Substitutions in a nanobody against an ACT domain-containing protein

Target, an ACT domain-containing protein from Sphingomonadales (possibly one domain of it): MGRLASKGADRAEELTSFIVTVRDRDAIGSVALKLEALGIDVERVMKRTGVLGGRGPVRLLSKITALPGVKHAREERRYQLPPLHDSIPQ

Starting nanobody: EVQLVESGGGLVQPGGSLRLSCAASGFIFSKDDLAWYRQAPGKGRELVAGIDKDGDPVYADSVKGRFTISRDNAKNTLYLQMNSLRPEDTAVYYCAAIYITESPNIITEHWGQGTLVTVSS

Predicted starting complex, target first:
Amino acid sequence: MGRLASKGADRAEELTSFIVTVRDRDAIGSVALKLEALGIDVERVMKRTGVLGGRGPVRLLSKITALPGVKHAREERRYQLPPLHDSIPQ
Amino acid sequence: EVQLVESGGGLVQPGGSLRLSCAASGFIFSKDDLAWYRQAPGKGRELVAGIDKDGDPVYADSVKGRFTISRDNAKNTLYLQMNSLRPEDTAVYYCAAIYITESPNIITEHWGQGTLVTVSS
């Protein structure tokens, strides 16, 4: 089932969108700074829900997950199925 | 209106030191997360150091051990002490205040004009 073994290495430098959930909503600004110190471009901060959205290299996912104050981190678009609509609107 | 004014940049030899200051008006620093960013010619803007509202600092790997961020809430001023400067530290340095609103839920950054740091080799 694996796609291709080498795609992981090529993909490590690929830019992707991350969704990051913080442990403490009141510290979300501190987590945003830590993400930017790693080189993540933080684009969205959802203070009420404790969620950050950012963009950066896929290889940073493990480092993001290990940051103090991060509850969970994942790629945004990698789990989404392709659109099932036959017409491909533009 | 919020204004941030950076100062302390200049020309310095490798191995030298500079201290940058950022004074704010129309803005209360004590409630915000603060940061220094830099932009070298032909490159994107990057975080150098941040300090949250509780005074806890964070640094980019490239500057750890050489740069120290600090804040003086009584003077409404942010500082960056830069030691052991290298040619690759040459950039325009920007002070930023990170402001987060609940509606819209976006990060808002206020930026100064920047102060140029040149490290000649």
């Amino acid at each position: 089932m694996g796609r291709l073994a080498s795609k992981g290495a090529d993909r490590a430098e690929e830019l992707t969108s991350f969704i990051v959930t913080v442990r403490d909503r009141d510290a979300i600004g501190s987590v945003a700074l830590k993400l930017e110190a790693l080189g993540i471009d933080v684009e969205r901060v959802m203070k009420r829900t404790g969620v950050l959205g950012g963009r950066g290299p896929v290889r940073l996912l493990s480092k993001i997950t290990a940051l103090p104050g991060v509850k969970h981190a994942r790629e945004e678009r990698r789990y989404q199925l392709p659109p099932l609509h036959d017409s491909i609107p533009q | 209106e919020v204004q941030l004014v950076e100062s302390g940049g200049g020309l310095v030899q490798p191995g030298g030191s500079l201290r940058l200051s950022c004074a704010a008006s129309g803005f209360i620093f004590s409630k915000d997360d603060l940061a220094w960013y830099r932009q070298a010619p032909g490159k994107g803007r990057e975080l150098v150091a941040g300090i949250d509202k509780d005074g806890d600092p964070v640094y980019a790997d490239s500057v750890k051990g050489r740069f120290t961020i600090s804040r003086d809430n009584a003077k409404n001023t942010l500082y960056l002490q830069m030691n052991s400067l290298r040619p690759e530290d040459t950039a325009v340095y920007y002070c930023a205040a990170i402001y987060i609103t609940e509606s819209p839920n976006i990060i808002t950054e206020h930026w100064g004009q920047g102060t140029l740091v040149t490290v000649s080799s």

The site combined a helical face of the target, I28 to A37, with a strand, V42 to M46, and loop residues D26 and K47. The nanobody's CDR1, CDR2 and framework lay against the helix, while CDR3 reached the strand. Target residues are labelled as such below, and all others are the binder's, with sequential numbering along each chain rather than an antibody scheme.

All structures and binding effects here were computed, not observed. Each design was made from, and compared with, the best so far, called the working design.

1. The predicted outcome of V58->E, Y59->R, I100->L and E109->Y was a loss of binding. V58 had rested against target L33, K34 and A37, and I100 against target V45 and K47. The variant could not be placed reliably on the target, so its contacts offered no explanation. The starting nanobody remained the working design.

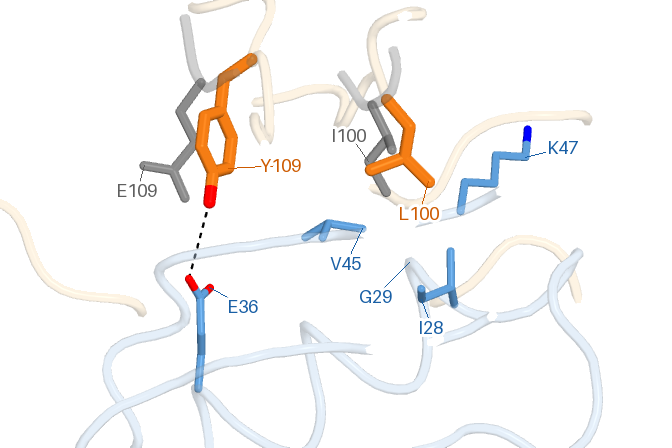
I100->L and E109->Y near target E36, V45 and K47, with old side chains gray, new ones orange and target residues blue. Only one of the repeated predictions is pictured each time, with dashes for its possible hydrogen bonds; the text follows the consensus of the predictions, so the two can differ.

2. Modelled affinity following A35->L, N105->L, I106->L and I107->V turned out lower. In CDR3, N105 had lain against target M46 and I107 against target V45. Again no dependable arrangement of the complex emerged, leaving the cause unknown, and the substitutions were dropped.

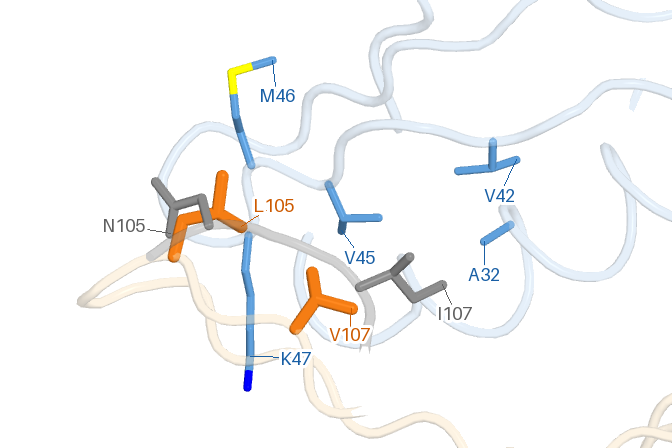
I107->V and N105->L, overlaid on the earlier design's pose, near target V42, V45 and M46.

3. The D33->Y, N105->G variant was predicted to be strongly beneficial. In CDR1, D33 had met only target G29, whereas tyrosine lay against target A32 and L33, plausibly suiting that nonpolar patch better than a charge. G105 gave up target M46 and only grazed target V45. The nanobody also shifted, gaining a D32 salt bridge and an I100 backbone hydrogen bond, both to target K47. Neither substitution could be credited alone, and both entered the working design.

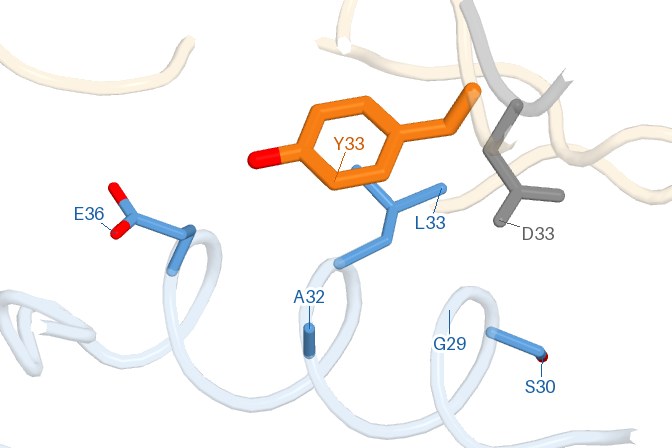
D33->Y beside target G29, A32 and L33.

4. The computed outcome of L34->M, I51->L, T101->D and E109->H was a gain in binding. H109 in CDR3 hydrogen-bonded to target E36, where glutamate had made no lasting contact, so removing a negative charge near that acid may have helped. The other three new residues had little or no target contact. Y33 gained packing against target G29 and Y37 against target E36, while the I100 backbone bond disappeared. All four substitutions were carried forward.

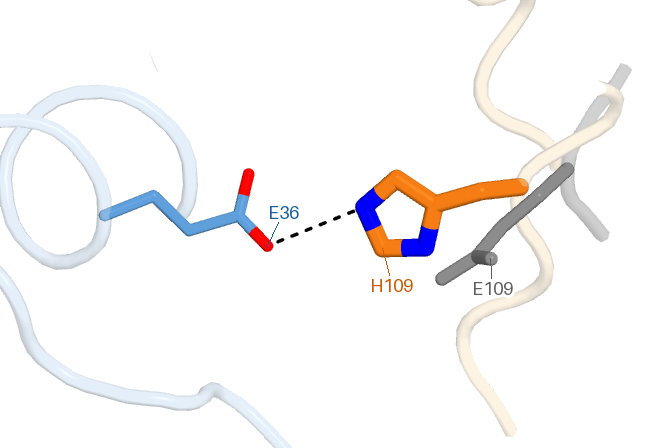
E109->H beside target E36.

5. Predicted affinity following D32->T, Y33->F, E102->Y and H109->Y came out lower. T32 lost the salt bridge to target K47, and F33 kept target G29 but lost target L33. These losses may have outweighed the wider reach of Y102, which added target I28 and V45. Y109 still hydrogen-bonded to target E36. The working design stood.

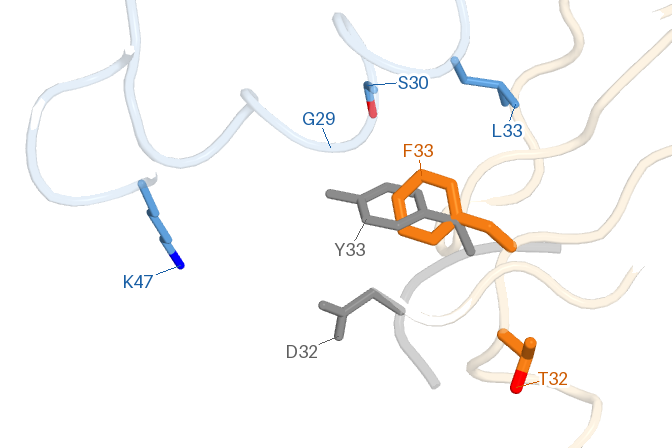
Y33->F and D32->T near target G29, L33 and K47.

6. The modelled verdict on I106->R with I107->L was favorable. Leucine kept isoleucine's contacts with target V42 and V45 but exchanged target E43 for A32. Its different branching probably fitted the nonpolar surface between helix and strand better, although it was not tested alone. R106 only brushed the strand, and H109 lost its hydrogen bond to target E36. Both substitutions joined the working design.

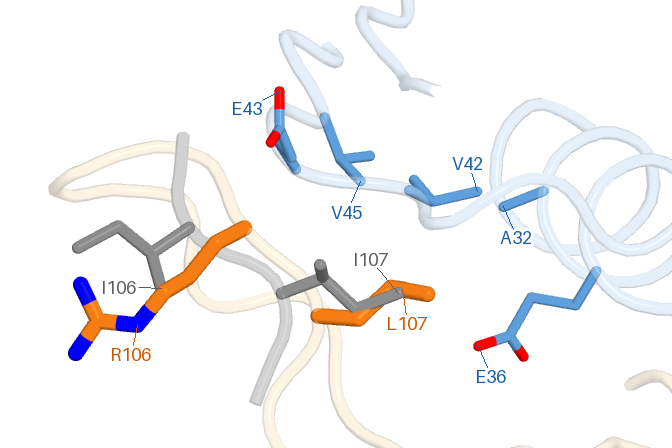
I107->L and I106->R near target A32, V42, E43 and V45.

7. The expected outcome of I28->T, Y33->N, K53->T and V58->T was no real change in binding. N33 retained only target L33, T58 retained only target K34, and T53 lost the hydrogen bond to the backbone of target D26. Position 28 stayed off the interface. The lost contacts seemed dispensable, but the substitutions were not kept.

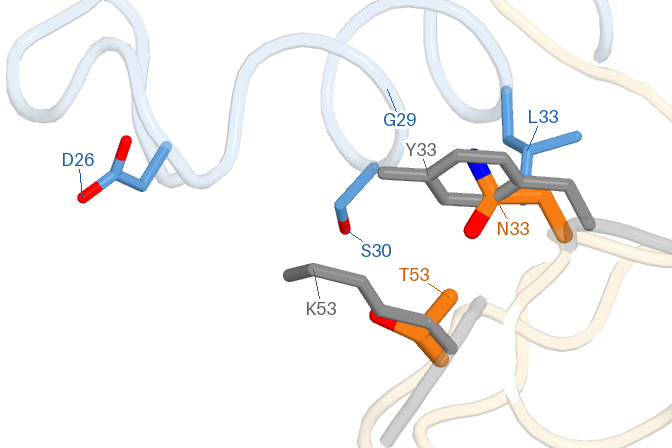
Y33->N and K53->T near target D26, G29 and L33.

8. Computed affinity following Y33->N and T108->I was essentially unchanged. Asparagine again held target L33 without G29, suggesting that an aromatic ring was not required here. Position 108 made no lasting contact before or after, and H109 regained its bond to target E36. The working design stayed as it was.

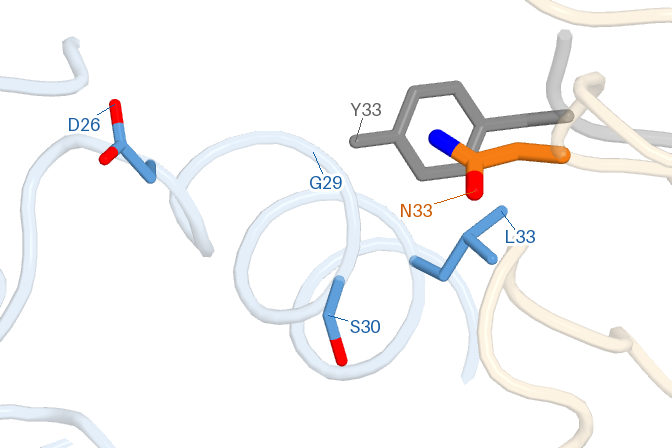
Y33->N near target G29, S30 and L33.

9. The Y33->H, H109->E variant was predicted to be strongly detrimental. H33 preserved the contacts with target G29 and L33, but E109 put a negative charge close to target E36, and Y37 lost its packing there. Repulsion between the two acids was the likeliest cause. Neither substitution was retained.

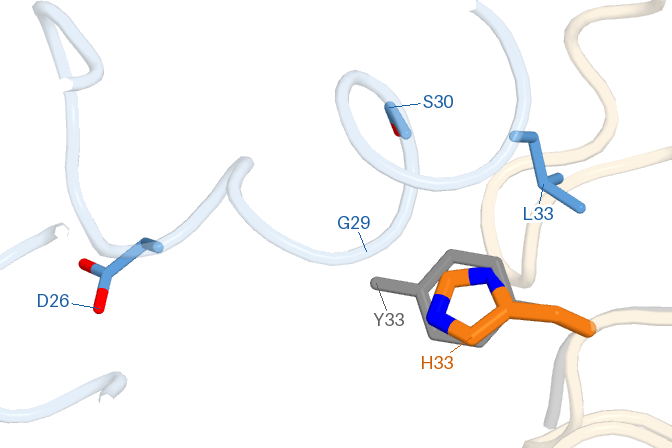
Y33->H near target G29, S30 and L33.

10. The modelled outcome of V58->T and G105->D was no appreciable change in binding. T58 let go of target L33. In the working design, G105 formed a backbone-to-backbone hydrogen bond with target V45, and aspartate preserved it while adding contact with target M46. Such a bond needs no particular side chain, which may explain the tolerance. The pair was not adopted.

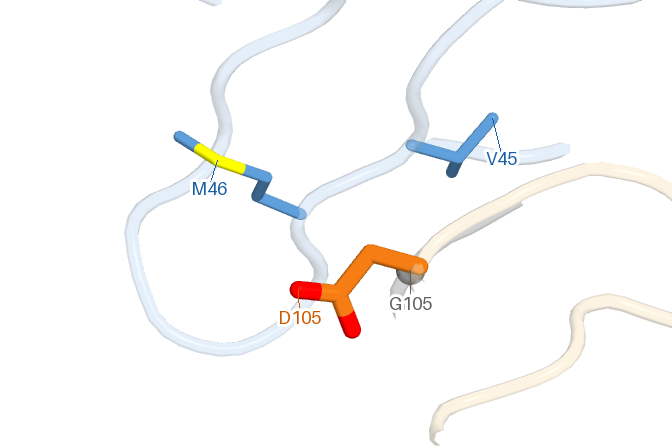
G105->D beside target V45 and M46.

11. Predicted affinity following K31->S and Y33->N remained about the same. Position 31 had no lasting contact in either form. N33 lay against target L33 and hydrogen-bonded to the backbone of target G29, perhaps offsetting the loss of the ring. The working design was unchanged.

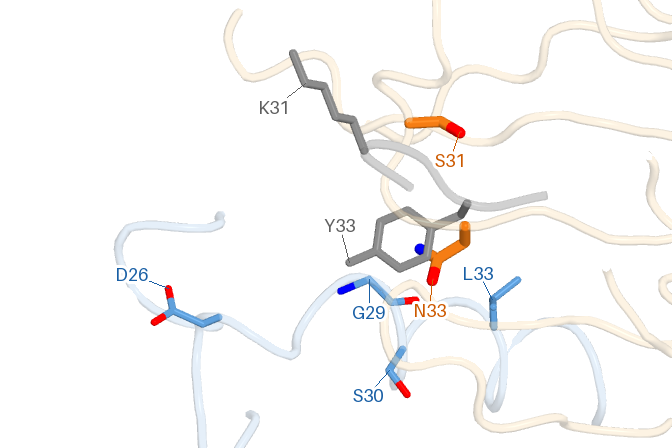
Y33->N and K31->S near target D26, G29 and L33.

12. The computed verdict on D52->L, V58->E, P104->F and L107->Y was strongly unfavorable. In CDR2, L52 traded a hydrogen bond to target S30 for broader packing on the helix. E58 added a salt bridge to target K34, Y107 added target E36 and E43 to its contacts, and F104 merely skimmed the strand. Losing the aspartate or crowding position 107 may have outweighed these additions. The design was discarded.

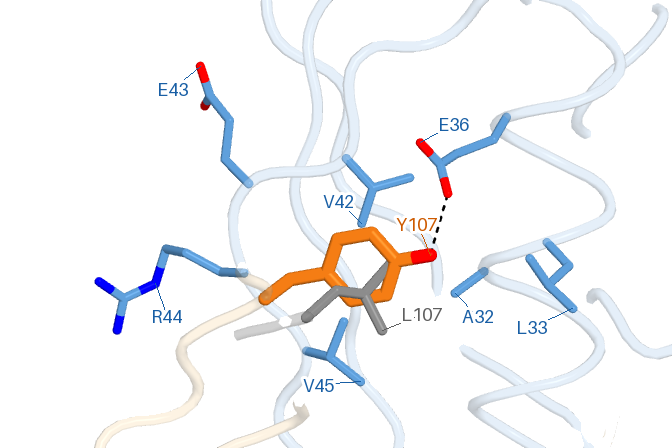
L107->Y among target A32, E36, V42, E43 and V45.

13. The predicted outcome of Y33->F, I98->T, G105->S and L107->V was a large loss of binding. The shorter V107 kept target V42 but lost A32 and V45, a plausible cause. S105 still bonded to the backbone of target V45, but no longer backbone to backbone. T98 lost a marginal contact with target L33, while F33 lay against target A32 and L33. None was carried forward.

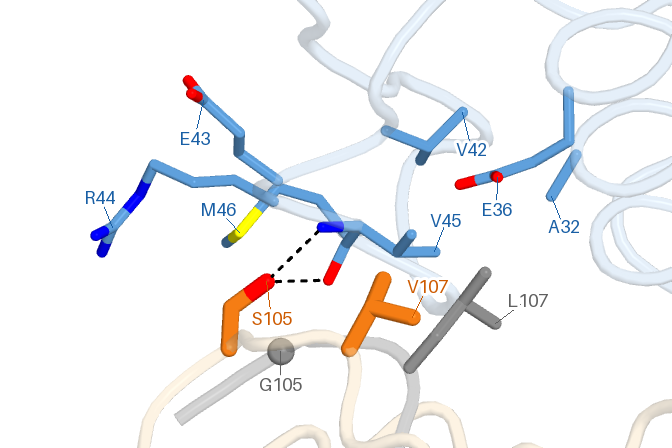
L107->V and G105->S near target A32, V42 and V45.

14. Modelled affinity following I100->H and H109->K turned out far lower. K109 formed salt bridges with target E36 and D41, and H100 still met target V45, but L107 lost target A32. A polar ring against valine, or the disturbed leucine packing, may have cost more than the charge pairs supplied. The working design stood.

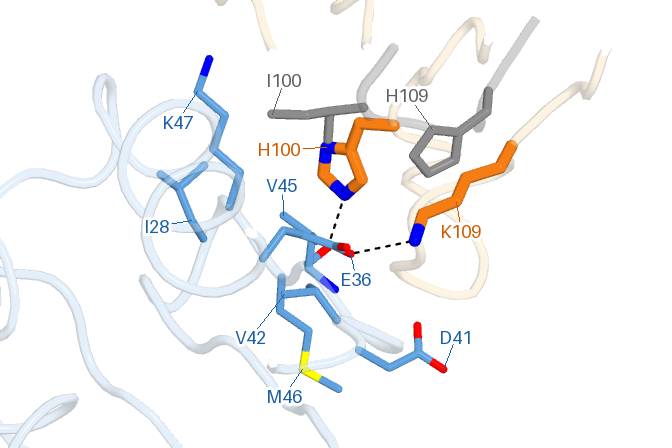
I100->H and H109->K near target E36, D41 and V45.

15. The L51->I, D52->Y, V58->E, I98->M variant was predicted to be highly detrimental. Y52 lay against target G29 and S30 without aspartate's hydrogen bond, and E58 again paired with target K34. Positions 51 and 98 remained peripheral. Y37 lost packing against target E36 and L107 against target A32, suggesting a poorer overall fit. The design was set aside.

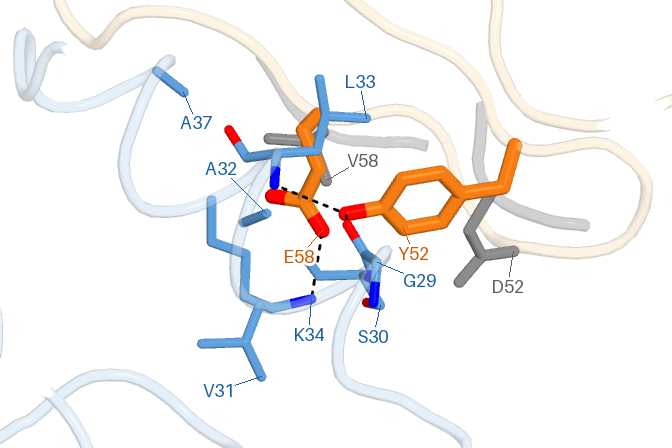
D52->Y and V58->E near target G29, S30, L33 and K34.

16. The computed outcome of D52->G and L107->I was a large loss of binding. Glycine gave up the contact with target S30, and isoleucine kept target V42 and V45 but not A32. Both thus loosened contact with the helix, which a new E102 salt bridge to target K47 apparently could not offset. Both were dropped.

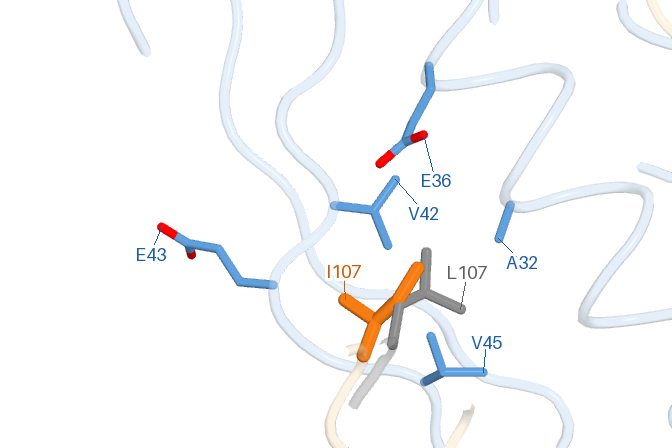
L107->I near target A32, V42 and V45.

17. Expected affinity following D52->N, V58->Q, P104->Y and R106->N was much lower. N52 kept the hydrogen bond to target S30 but lost the packing and the charge. Q58 preserved valine's contacts, and positions 104 and 106 stayed marginal. L107 again lost target A32, though the contacts did not single out a cause. The working design was retained.

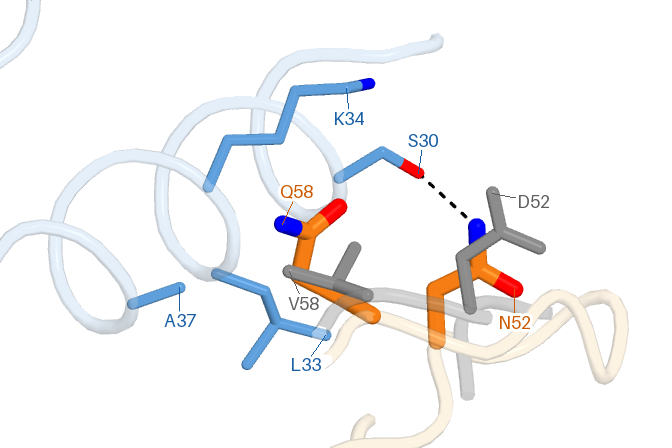
V58->Q and D52->N near target S30, L33 and K34.

18. The modelled verdict on D52->G with G105->I was strongly unfavorable. G52 only grazed the helix, without a bond to target S30, and I105 replaced the backbone bond to target V45 with packing against target V45 and M46. Either loss could have been responsible, as could K53 now sitting near the like-charged target K47. Neither substitution was kept.

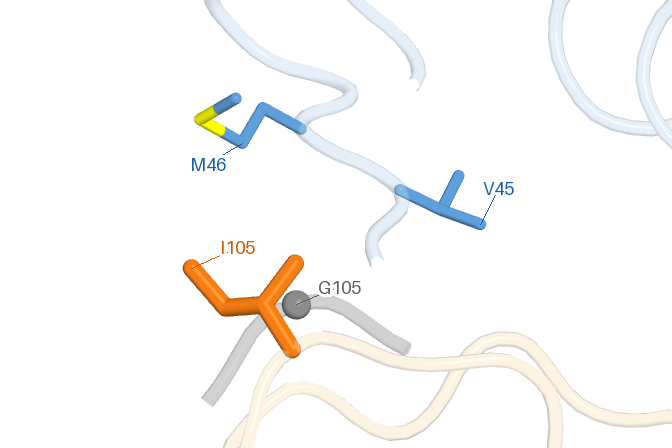
G105->I beside target V45 and M46.

19. The predicted outcome of Y59->M and G105->E was no real change in binding. E105 kept the backbone bond to target V45 and added contact with target M46, while position 59 still only brushed target A37. D52 lost its hydrogen bond to target S30, but the K53 backbone gained one there, possibly compensating. The pair was not adopted.

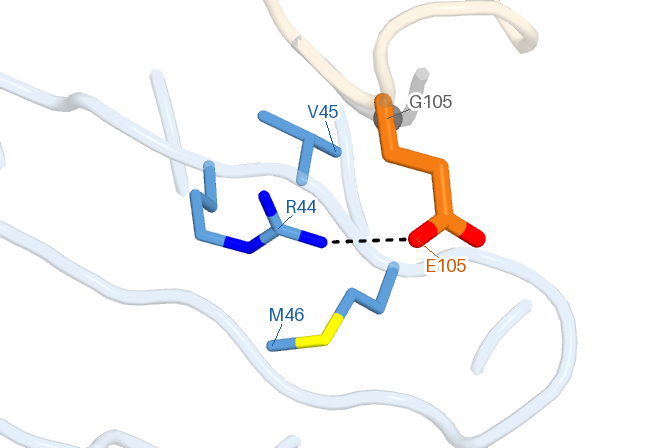
G105->E near target R44, V45 and M46.

The best overall was design 6, carrying D33->Y, L34->M, I51->L, T101->D, N105->G, I106->R, I107->L and E109->H. It was predicted to bind far better than the start, with a confidently modelled interface.

Final sequence: EVQLVESGGGLVQPGGSLRLSCAASGFIFSKDYMAWYRQAPGKGRELVAGLDKDGDPVYADSVKGRFTISRDNAKNTLYLQMNSLRPEDTAVYYCAAIYIDESPGRLTHHWGQGTLVTVSS

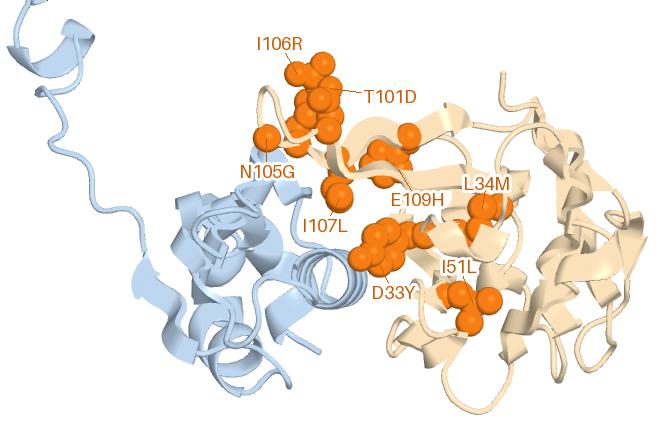
The whole final complex, with the target pale blue, the binder pale orange and side chains that differ from the start as orange spheres.

The predictions favored a binder that held the target's helix and strand together. In CDR3, that meant leucine at 107 spanning target A32, V42 and V45, nonpolar I100 against target V45, and a residue at 105 that preserved the backbone-to-backbone bond, as glycine, aspartate and glutamate did. Along the helix, they favored aspartate at 52 beside target S30 and tyrosine or asparagine at 33 against target L33. Valine or threonine served at 58, and framework Y37 and L47, never varied, covered target E36 and A37.

The predictions argued against an acid at 109 near target E36, and against replacing D52 or L107, since every design that replaced either fared far worse. Extra salt bridges and bulkier side chains did not rescue those designs. Because substitutions always came in groups, these preferences for individual positions remained inferences.